The surface this binder covers is a set of neighbouring loops bordered by helices, offering a mix of hydrophobic side chains, hydroxyl groups and charges. It belongs to a low molecular weight protein arginine phosphatase from Bacillota, and the binder is a 123-residue nanobody. All structures and effects on binding described here are computed predictions, not laboratory measurements.

Target sequence: MRILFVCTGNTCRSPMAAALMRRELDKRGAGNIIIDSAGLAAFGQPASPNAVAAIEELGGGYSQILKEHKSSTVTREMLEQSDIIAVMSDSHAKAVIELGADPERVRVLAGDGNGIADPFSGDINVYRQTRDQLEKAVRDLADDVIKNEE

Starting nanobody: QVQLQESGGGLVQAGGSLRLTCALSERTSNIIALGWFRQPPGKEREFVASLLLDIGFIHYTDSVKGRFTISRDNAENTLYLQMNSLKTEDTAVYYCAAEARSEYDPGGEEVYWGQGTQVTVSS

In silico complex, binder last:
Amino acid sequence: MRILFVCTGNTCRSPMAAALMRRELDKRGAGNIIIDSAGLAAFGQPASPNAVAAIEELGGGYSQILKEHKSSTVTREMLEQSDIIAVMSDSHAKAVIELGADPERVRVLAGDGNGIADPFSGDINVYRQTRDQLEKAVRDLADDVIKNEE
Amino acid sequence: QVQLQESGGGLVQAGGSLRLTCALSERTSNIIALGWFRQPPGKEREFVASLLLDIGFIHYTDSVKGRFTISRDNAENTLYLQMNSLKTEDTAVYYCAAEARSEYDPGGEEVYWGQGTQVTVSS
Repeated sequence: MRILFVCTGNTCRSPMAAALMRRELDKRGAGNIIIDSAGLAAFGQPASPNAVAAIEELGGGYSQILKEHKSSTVTREMLEQSDIIAVMSDSHAKAVIELGADPERVRVLAGDGNGIADPFSGDINVYRQTRDQLEKAVRDLADDVIKNEE
Repeated sequence: QVQLQESGGGLVQAGGSLRLTCALSERTSNIIALGWFRQPPGKEREFVASLLLDIGFIHYTDSVKGRFTISRDNAENTLYLQMNSLKTEDTAVYYCAAEARSEYDPGGEEVYWGQGTQVTVSS
């Protein structure tokens, strides 16, 4: 199974979500699930320093995923290879579907269409709020993924 | 290889307009996205606007929404940034960028940058 997290720049929300999902699945012993992230317009940028710091606060070494991160633009191949495409908002969902994603594989995080807040240009407190939203959304997604593996 | 050349920068009064042009050296099917970045004096280079070529997805940084418009002319292989209602905070070196799929590493991407064009907005 492969899960792809998608946001716009792939420097904040989607790499944070990937790190949080890896942390959650490690807690559950689900090491066979592949986690990746991408953006709609990436240009090879590093993860935001505040995203690194927000994940570092949780410990366990998961911030290393962000420290090594280089943003990557989503491709049709990534979408086709992914069993779940987790997006941050309805507009991201529309974009990945237009790129060729199977709508049945697309999940909007937070579940109500409000999406995950974009912390871009915010201070560490804004990134902490986004992290907390993502942590809850990731736990809910992990519940669904592990239930459906059975 | 893609080479990028910016033009259209200059000095303009606050409230004025400029149109930046980025000429791409070659047409290539491996370009995924085109974009504009800027580097204000003494600051890191920051994102301004982008265009995902396949579906025409456009994104702007919040500070330029409603004032700047990214567009391209595929026939002339040219990317534009129309900048209206300019503010002194828009003063920066502006760079165009192209993100392409690597021909040498199928899972890799390469980013090509222009040399930049100076935009100065005076009060």

Residues are numbered sequentially along each chain, not by an antibody scheme. Every substitution is in the binder, and each variant is built on and compared with the running best, initially the starting nanobody.

In which direction does p.Gly108Ile + p.Glu109Gln push predicted binding?

Result: Sharply upward, and this variant becomes the running best. In CDR3, Gln109 keeps the glutamate's hydrogen bonds to target Ser72 and the backbone of target Thr73 while shedding its charge. Position 108 makes no steady contact before or after, and framework Phe47 gains one with target Ala41. A neutral amide may be cheaper to bury, or isoleucine may stiffen the loop, but the two effects cannot be separated.

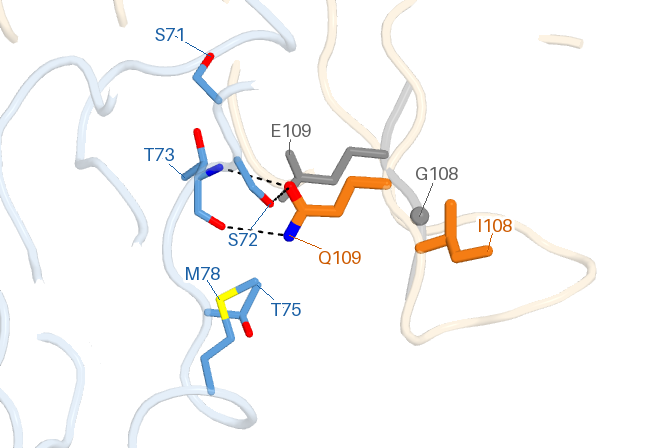
The p.Gly108Ile + p.Glu109Gln sites with target Ser72 and Thr73, showing old side chains in gray, new ones in orange and target residues in blue. These views use one predicted model apiece and draw its polar contacts as dashes; some don't hold up in repeat predictions, and the text doesn't count them.

Pick the right word for the modelled binding of p.Leu52Glu + p.Arg101Lys: stronger or weaker?

Result: Much weaker. In CDR3, Lys101 preserves arginine's salt bridge to target Glu77 and adds packing against target Thr75. In CDR2, Leu52 only grazes target Leu40 and Thr73, and Glu52 only grazes target Leu99. Binder Gln109 loses its hydrogen bond to target Ser72. An unpaired charge near hydrophobic residues is a plausible cost, though the lysine may contribute.

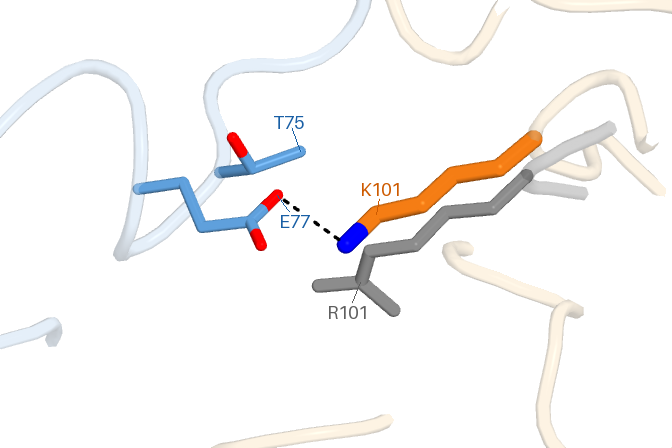
The p.Arg101Lys site with target Thr75 and Glu77.

Suppose p.Ile32Leu + p.Ala33Asn is introduced: what happens to binding?

Result: Predicted binding increases, and both CDR1 substitutions carry forward. Leu32 touches target Thr75 as well as Thr73, which isoleucine already reaches. Asn33 keeps alanine's contact with target Phe43 and adds hydrogen bonds to target Thr73 and the backbone of target Leu40. Bridging two target loops with a small amide may outweigh the hydrogen bond that binder Glu99 loses to the target Phe43 backbone.

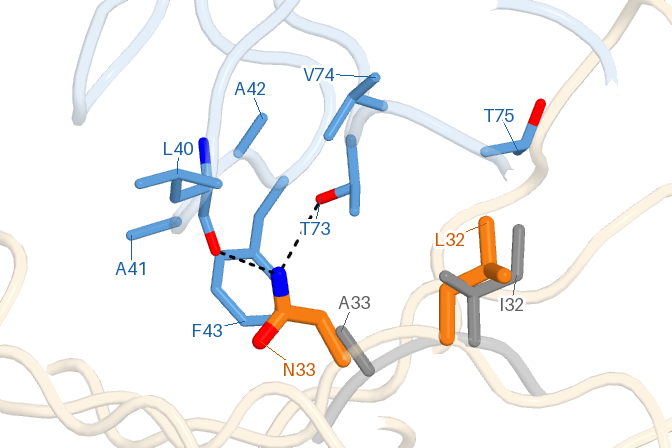
The p.Ile32Leu + p.Ala33Asn sites with target Leu40, Phe43, Thr73 and Thr75.

Is p.Asn33Ala + p.Ile108Gly expected to enhance or reduce affinity?

Result: It is expected to reduce it, so Asn33 and Ile108 stay. Ala33 still meets target Phe43 but cannot make asparagine's hydrogen bonds, although binder Glu99 regains its bond to that residue's backbone. Position 108 again has no steady partner. This suggests that Asn33 matters, without excluding an effect of glycine on CDR3 flexibility.

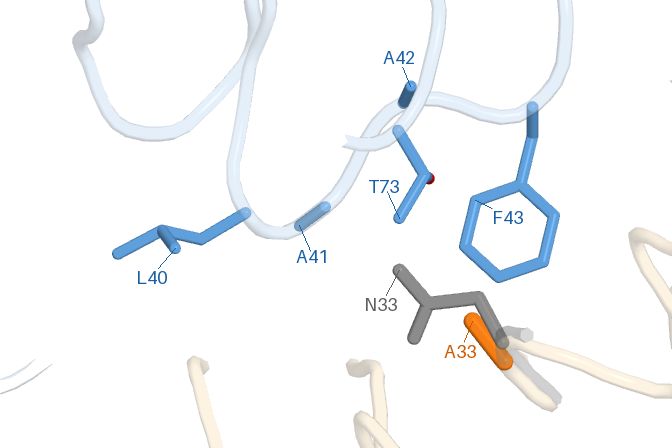
The p.Asn33Ala site with target Leu40, Phe43 and Thr73.

Which way does p.Leu32Phe + p.Asn33Phe move computed binding?

Result: Steeply downward. The variant cannot be placed reliably on the target, so its contacts are unknown. Two aromatic rings probably crowd the space where Leu32 meets target Thr73 and Thr75 and Asn33 meets target Phe43, and phenylalanine cannot replace the amide's hydrogen bonds.

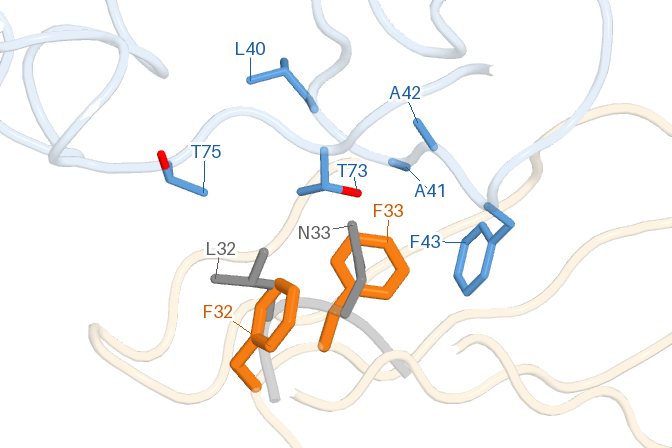
The p.Leu32Phe + p.Asn33Phe sites with target Leu40, Phe43, Thr73 and Thr75.

Stronger or weaker: which describes the predicted binding of p.Asp54Glu + p.Ile55Thr?

Result: Weaker. In CDR2, Glu54 retains aspartate's salt bridge to target Arg76 and its contact with target Leu99. Ile55 lies against Ala95, Glu98 and Leu99 on a target helix, whereas Thr55 no longer reaches Ala95. The smaller, more polar threonine may cover this patch less well, although the longer acid could also carry a cost.

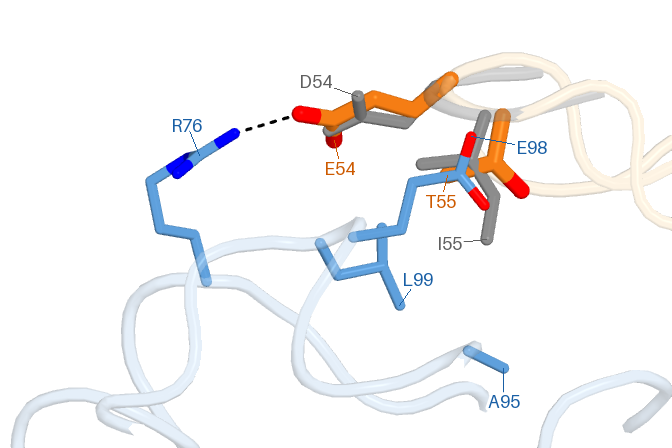
The p.Asp54Glu + p.Ile55Thr sites with target Arg76, Ala95, Glu98 and Leu99.

What happens to binding with p.Ser50Ala + p.Glu99Leu?

Result: Modelled binding decreases greatly, and no dependable arrangement of the complex emerges. In the running best, CDR2 Ser50 and CDR3 Glu99 both touch target Phe43, and Glu99 hydrogen-bonds to target Thr73. Neither new side chain can form hydrogen bonds, which suggests that hydrophobicity alone is not enough around this ring.

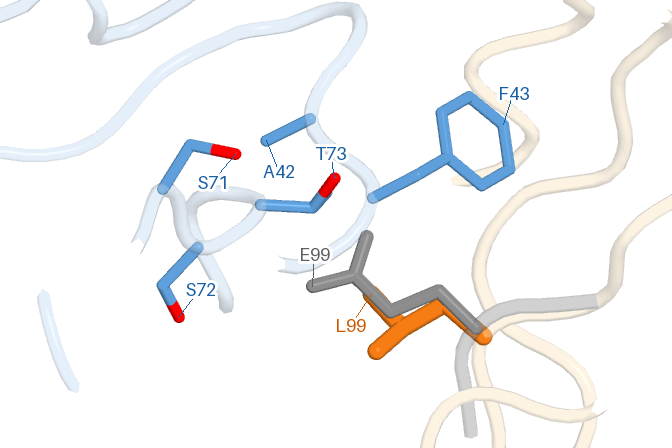
The p.Glu99Leu site, with the variant laid onto the earlier design's pose, beside target Phe43, Ser72 and Thr73.

Should p.Gly35Ala + p.His59Trp be expected to raise or lower affinity?

Result: It is expected to lower it. In CDR1, Ala35 rests against target Phe43, which glycine hardly reaches, but binder Ala97 loses its contact with that residue. In CDR2, Trp59 keeps histidine's contact with target Thr8 and gives up the one with target Ala41. Binder Leu32 and Phe37 also part from target Thr73 and Gln45, respectively. The added bulk seems to displace existing packing.

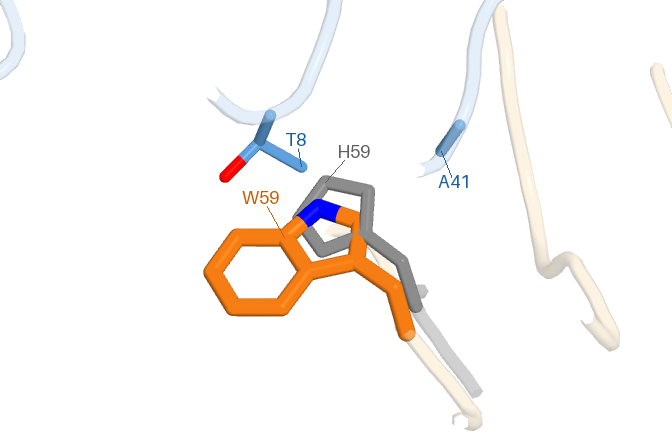
The p.His59Trp site with target Thr8 and Ala41.

In which direction does p.Ile55Tyr + p.Arg101Tyr push predicted binding?

Result: Far downward, leaving the binder's position uncertain. Tyr101 cannot reproduce arginine's salt bridge to target Glu77, and Tyr55 may be too large for isoleucine's place against target Ala95, Glu98 and Leu99. Either could be responsible.

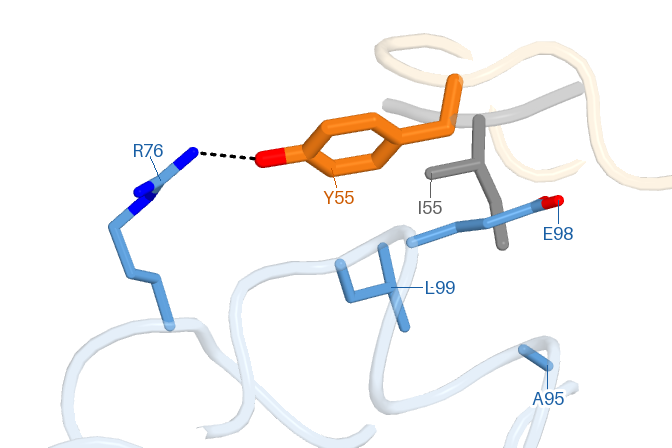
The p.Ile55Tyr site with target Arg76, Ala95, Glu98 and Leu99.

Pick the word for the computed binding of p.Ser50Ile + p.Asp54Asn: stronger or weaker?

Result: Much weaker. Ile50 touches target Thr8 and Ala41 in addition to serine's partner, Phe43, while Asn54 loses aspartate's hold on target Arg76 and Leu99. The whole binder shifts: its Glu44 and Glu46 meet target Pro49 and Phe120, its Leu32 leaves target Thr73 and Thr75, and its Asn33 loses the bond to target Leu40. The branched isoleucine may act as a wedge, gaining local contacts at the expense of others.

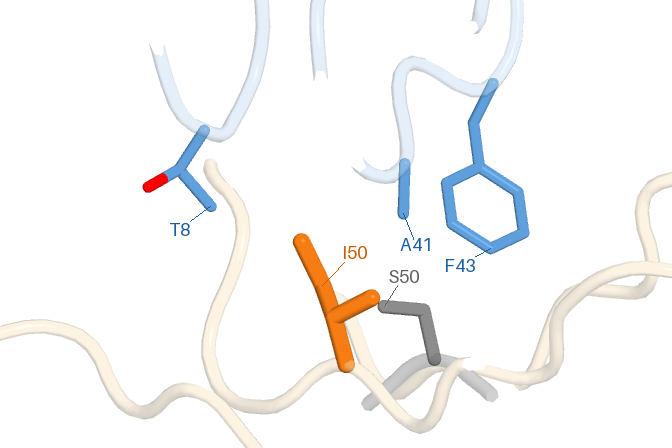
The p.Ser50Ile site with target Thr8, Ala41 and Phe43.

If p.Ser50Trp + p.Ala97Phe is introduced, how does binding respond?

Result: Predicted binding falls sharply, with no trustworthy placement of the binder. Ser50 in CDR2 and Ala97 in CDR3 are small residues that both sit against target Phe43. Large aromatics here probably fill the space the target's ring needs.

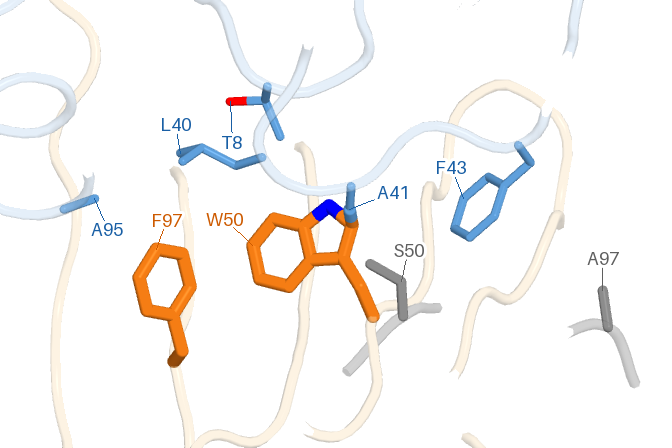
The p.Ser50Trp + p.Ala97Phe sites with target Thr8, Leu40, Ala41 and Phe43.

Is p.Glu99Asn expected to be affinity-enhancing or affinity-reducing?

Result: It is expected to be enhancing, and Asn99 joins the running best. Like glutamate, it touches target Phe43 and hydrogen-bonds to target Thr73, but its backbone partner switches from target Thr73 to Ala42. Binder Asn33 and Gln109 gain packing against target Thr73, and Gln109 trades its hydrogen bond to target Ser72 for packing. This lone substitution earns the credit, plausibly because a short, neutral amide is easier than a carboxylate to bury beside an aromatic ring.

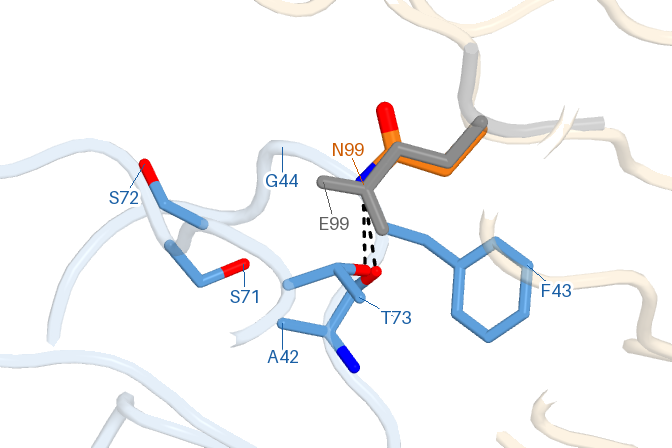
The p.Glu99Asn site with target Ala42, Phe43, Ser72 and Thr73.

Which way does p.Asp54Ser + p.Phe57Val push modelled binding?

Result: Neither way; it stays about level, and the running best is unchanged. Ser54 loses the salt bridge to target Arg76 and only brushes target Leu99. Also in CDR2, Val57 gives up phenylalanine's packing against target Leu40 and just reaches target Ala95. Binder His59 picks up the Leu40 contact, which may compensate. The salt bridge appears dispensable, at least in this combination.

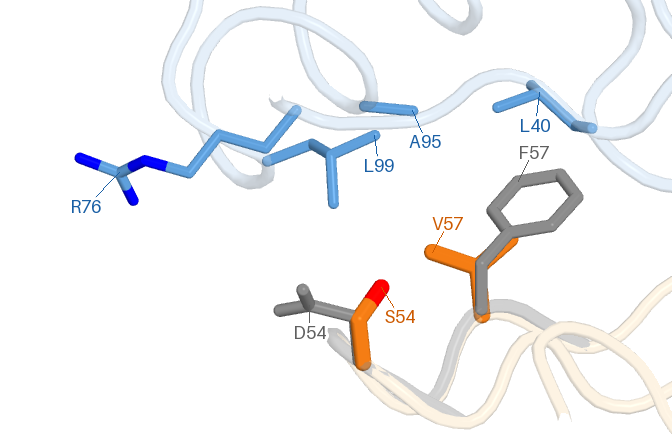
The p.Asp54Ser + p.Phe57Val sites with target Leu40, Arg76, Ala95 and Leu99.

Is predicted binding stronger or weaker with p.Gly35Val?

Result: Weaker. Valine presses on target Phe43, which glycine scarcely touches. Binder Phe47 moves from target Ala41 to Phe43, while binder Ala97 and Asn33 lose packing against target Phe43 and Thr73, respectively. As with the earlier alanine, a side chain here seems to disturb how the ring is seated.

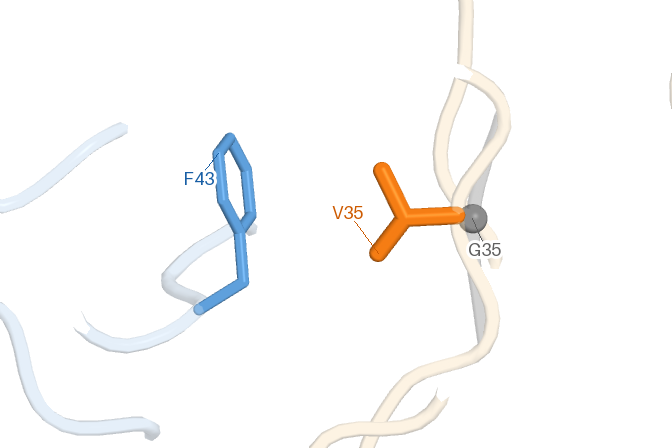
The p.Gly35Val site with target Phe43.

Suppose p.Leu52Val is introduced: what happens to binding?

Result: Computed binding decreases. Leucine lightly touches target Leu40 and Thr73, and valine lightly touches target Leu40 and Ala41, so direct contacts explain little. Nearby, binder Asn33 switches its backbone partner from target Leu40 to Ala42 and loses packing against target Thr73. Leucine may help hold its neighbours in position.

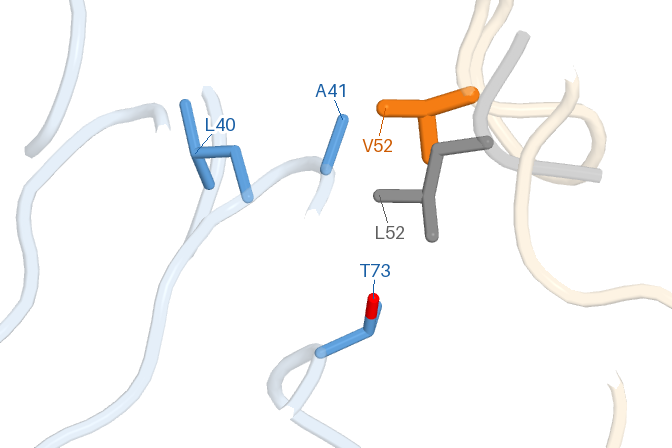
The p.Leu52Val site with target Leu40, Ala41 and Thr73.

Is p.Asn33His + p.Arg101His expected to enhance or reduce affinity?

Result: It is expected to reduce it greatly. His33 keeps asparagine's contacts, adding packing against target Ala41 and a hydrogen bond to the target Ala42 backbone. His101 loses the salt bridge to target Glu77 and only skims target Thr75. The missing charge pair is a plausible cause, though a strained fit of His33 cannot be excluded.

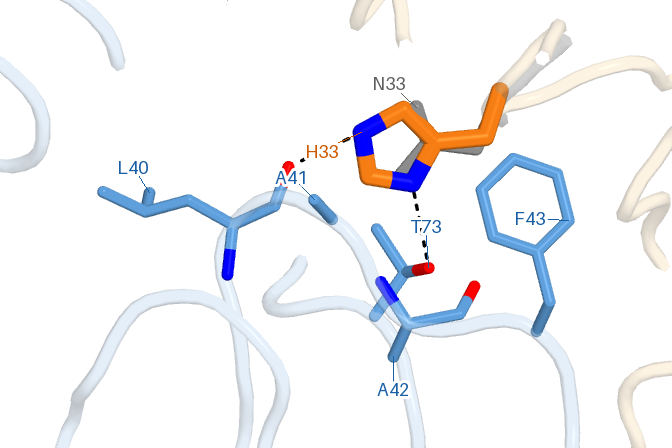
The p.Asn33His site with target Leu40, Ala41, Ala42, Phe43 and Thr73.

In which direction does p.Gly35Glu + p.Leu52Phe push predicted binding?

Result: Strongly downward, and the complex is too uncertain to assign contacts. Gly35 lies at the edge of contact with target Phe43, as Leu52 does with target Leu40 and Thr73. Glutamate probably forces bulk and charge next to the target's ring, while phenylalanine may crowd its neighbours.

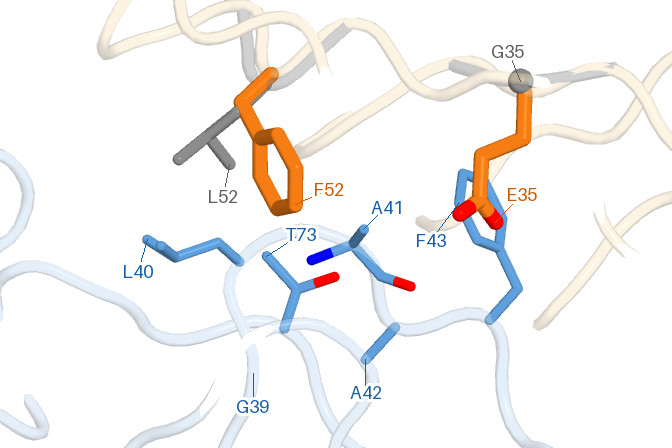
The p.Gly35Glu + p.Leu52Phe sites, with the variant laid onto the earlier design's pose, beside target Leu40, Phe43 and Thr73.

The best design overall is p.Ile32Leu + p.Ala33Asn + p.Glu99Asn + p.Gly108Ile + p.Glu109Gln. It is predicted to bind far better than the starting nanobody, and its interface is modelled with confidence.

Final nanobody: QVQLQESGGGLVQAGGSLRLTCALSERTSNILNLGWFRQPPGKEREFVASLLLDIGFIHYTDSVKGRFTISRDNAENTLYLQMNSLKTEDTAVYYCAANARSEYDPGIQEVYWGQGTQVTVSS

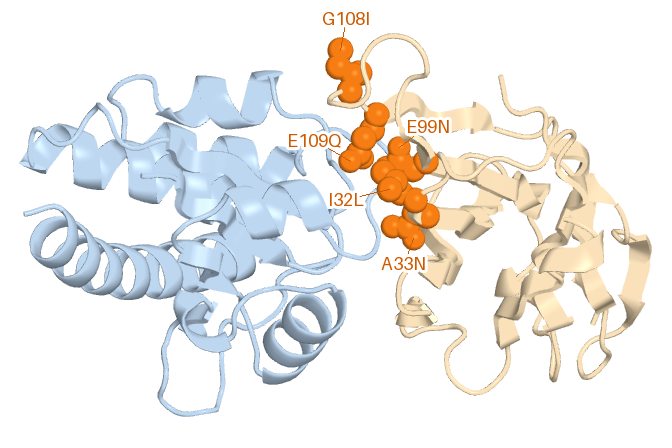
The whole final complex, with the target in pale blue, the binder in pale orange and side chains that differ from the start as orange spheres.

The predictions favor a binder that surrounds target Phe43 while leaving it room. Binder Phe37 and Val111 supply hydrophobic contact, and Gly35, Ser50 and Ala97 stay small. Beside the ring, neutral amides are preferred: binder Asn33 and Asn99 link target Thr73 to the backbone of target Leu40 and Ala42. Binder Leu32 and Gln109 also engage target Thr73, although their individual benefits, like that of Ile108, are not isolated.

Around this core, the predictions favor a positive charge at binder position 101 facing target Glu77, an aliphatic Ile55 against the target helix bearing Ala95 and Leu99, and leucine at binder position 52. Binder Phe47 and His59 cover target Ala41, while Asp54 and Phe57 look more negotiable. The designs predicted to fare poorly tend to crowd target Phe43, strip hydrogen-bonding groups from binder positions 33 or 99, or abandon the salt bridge to target Glu77.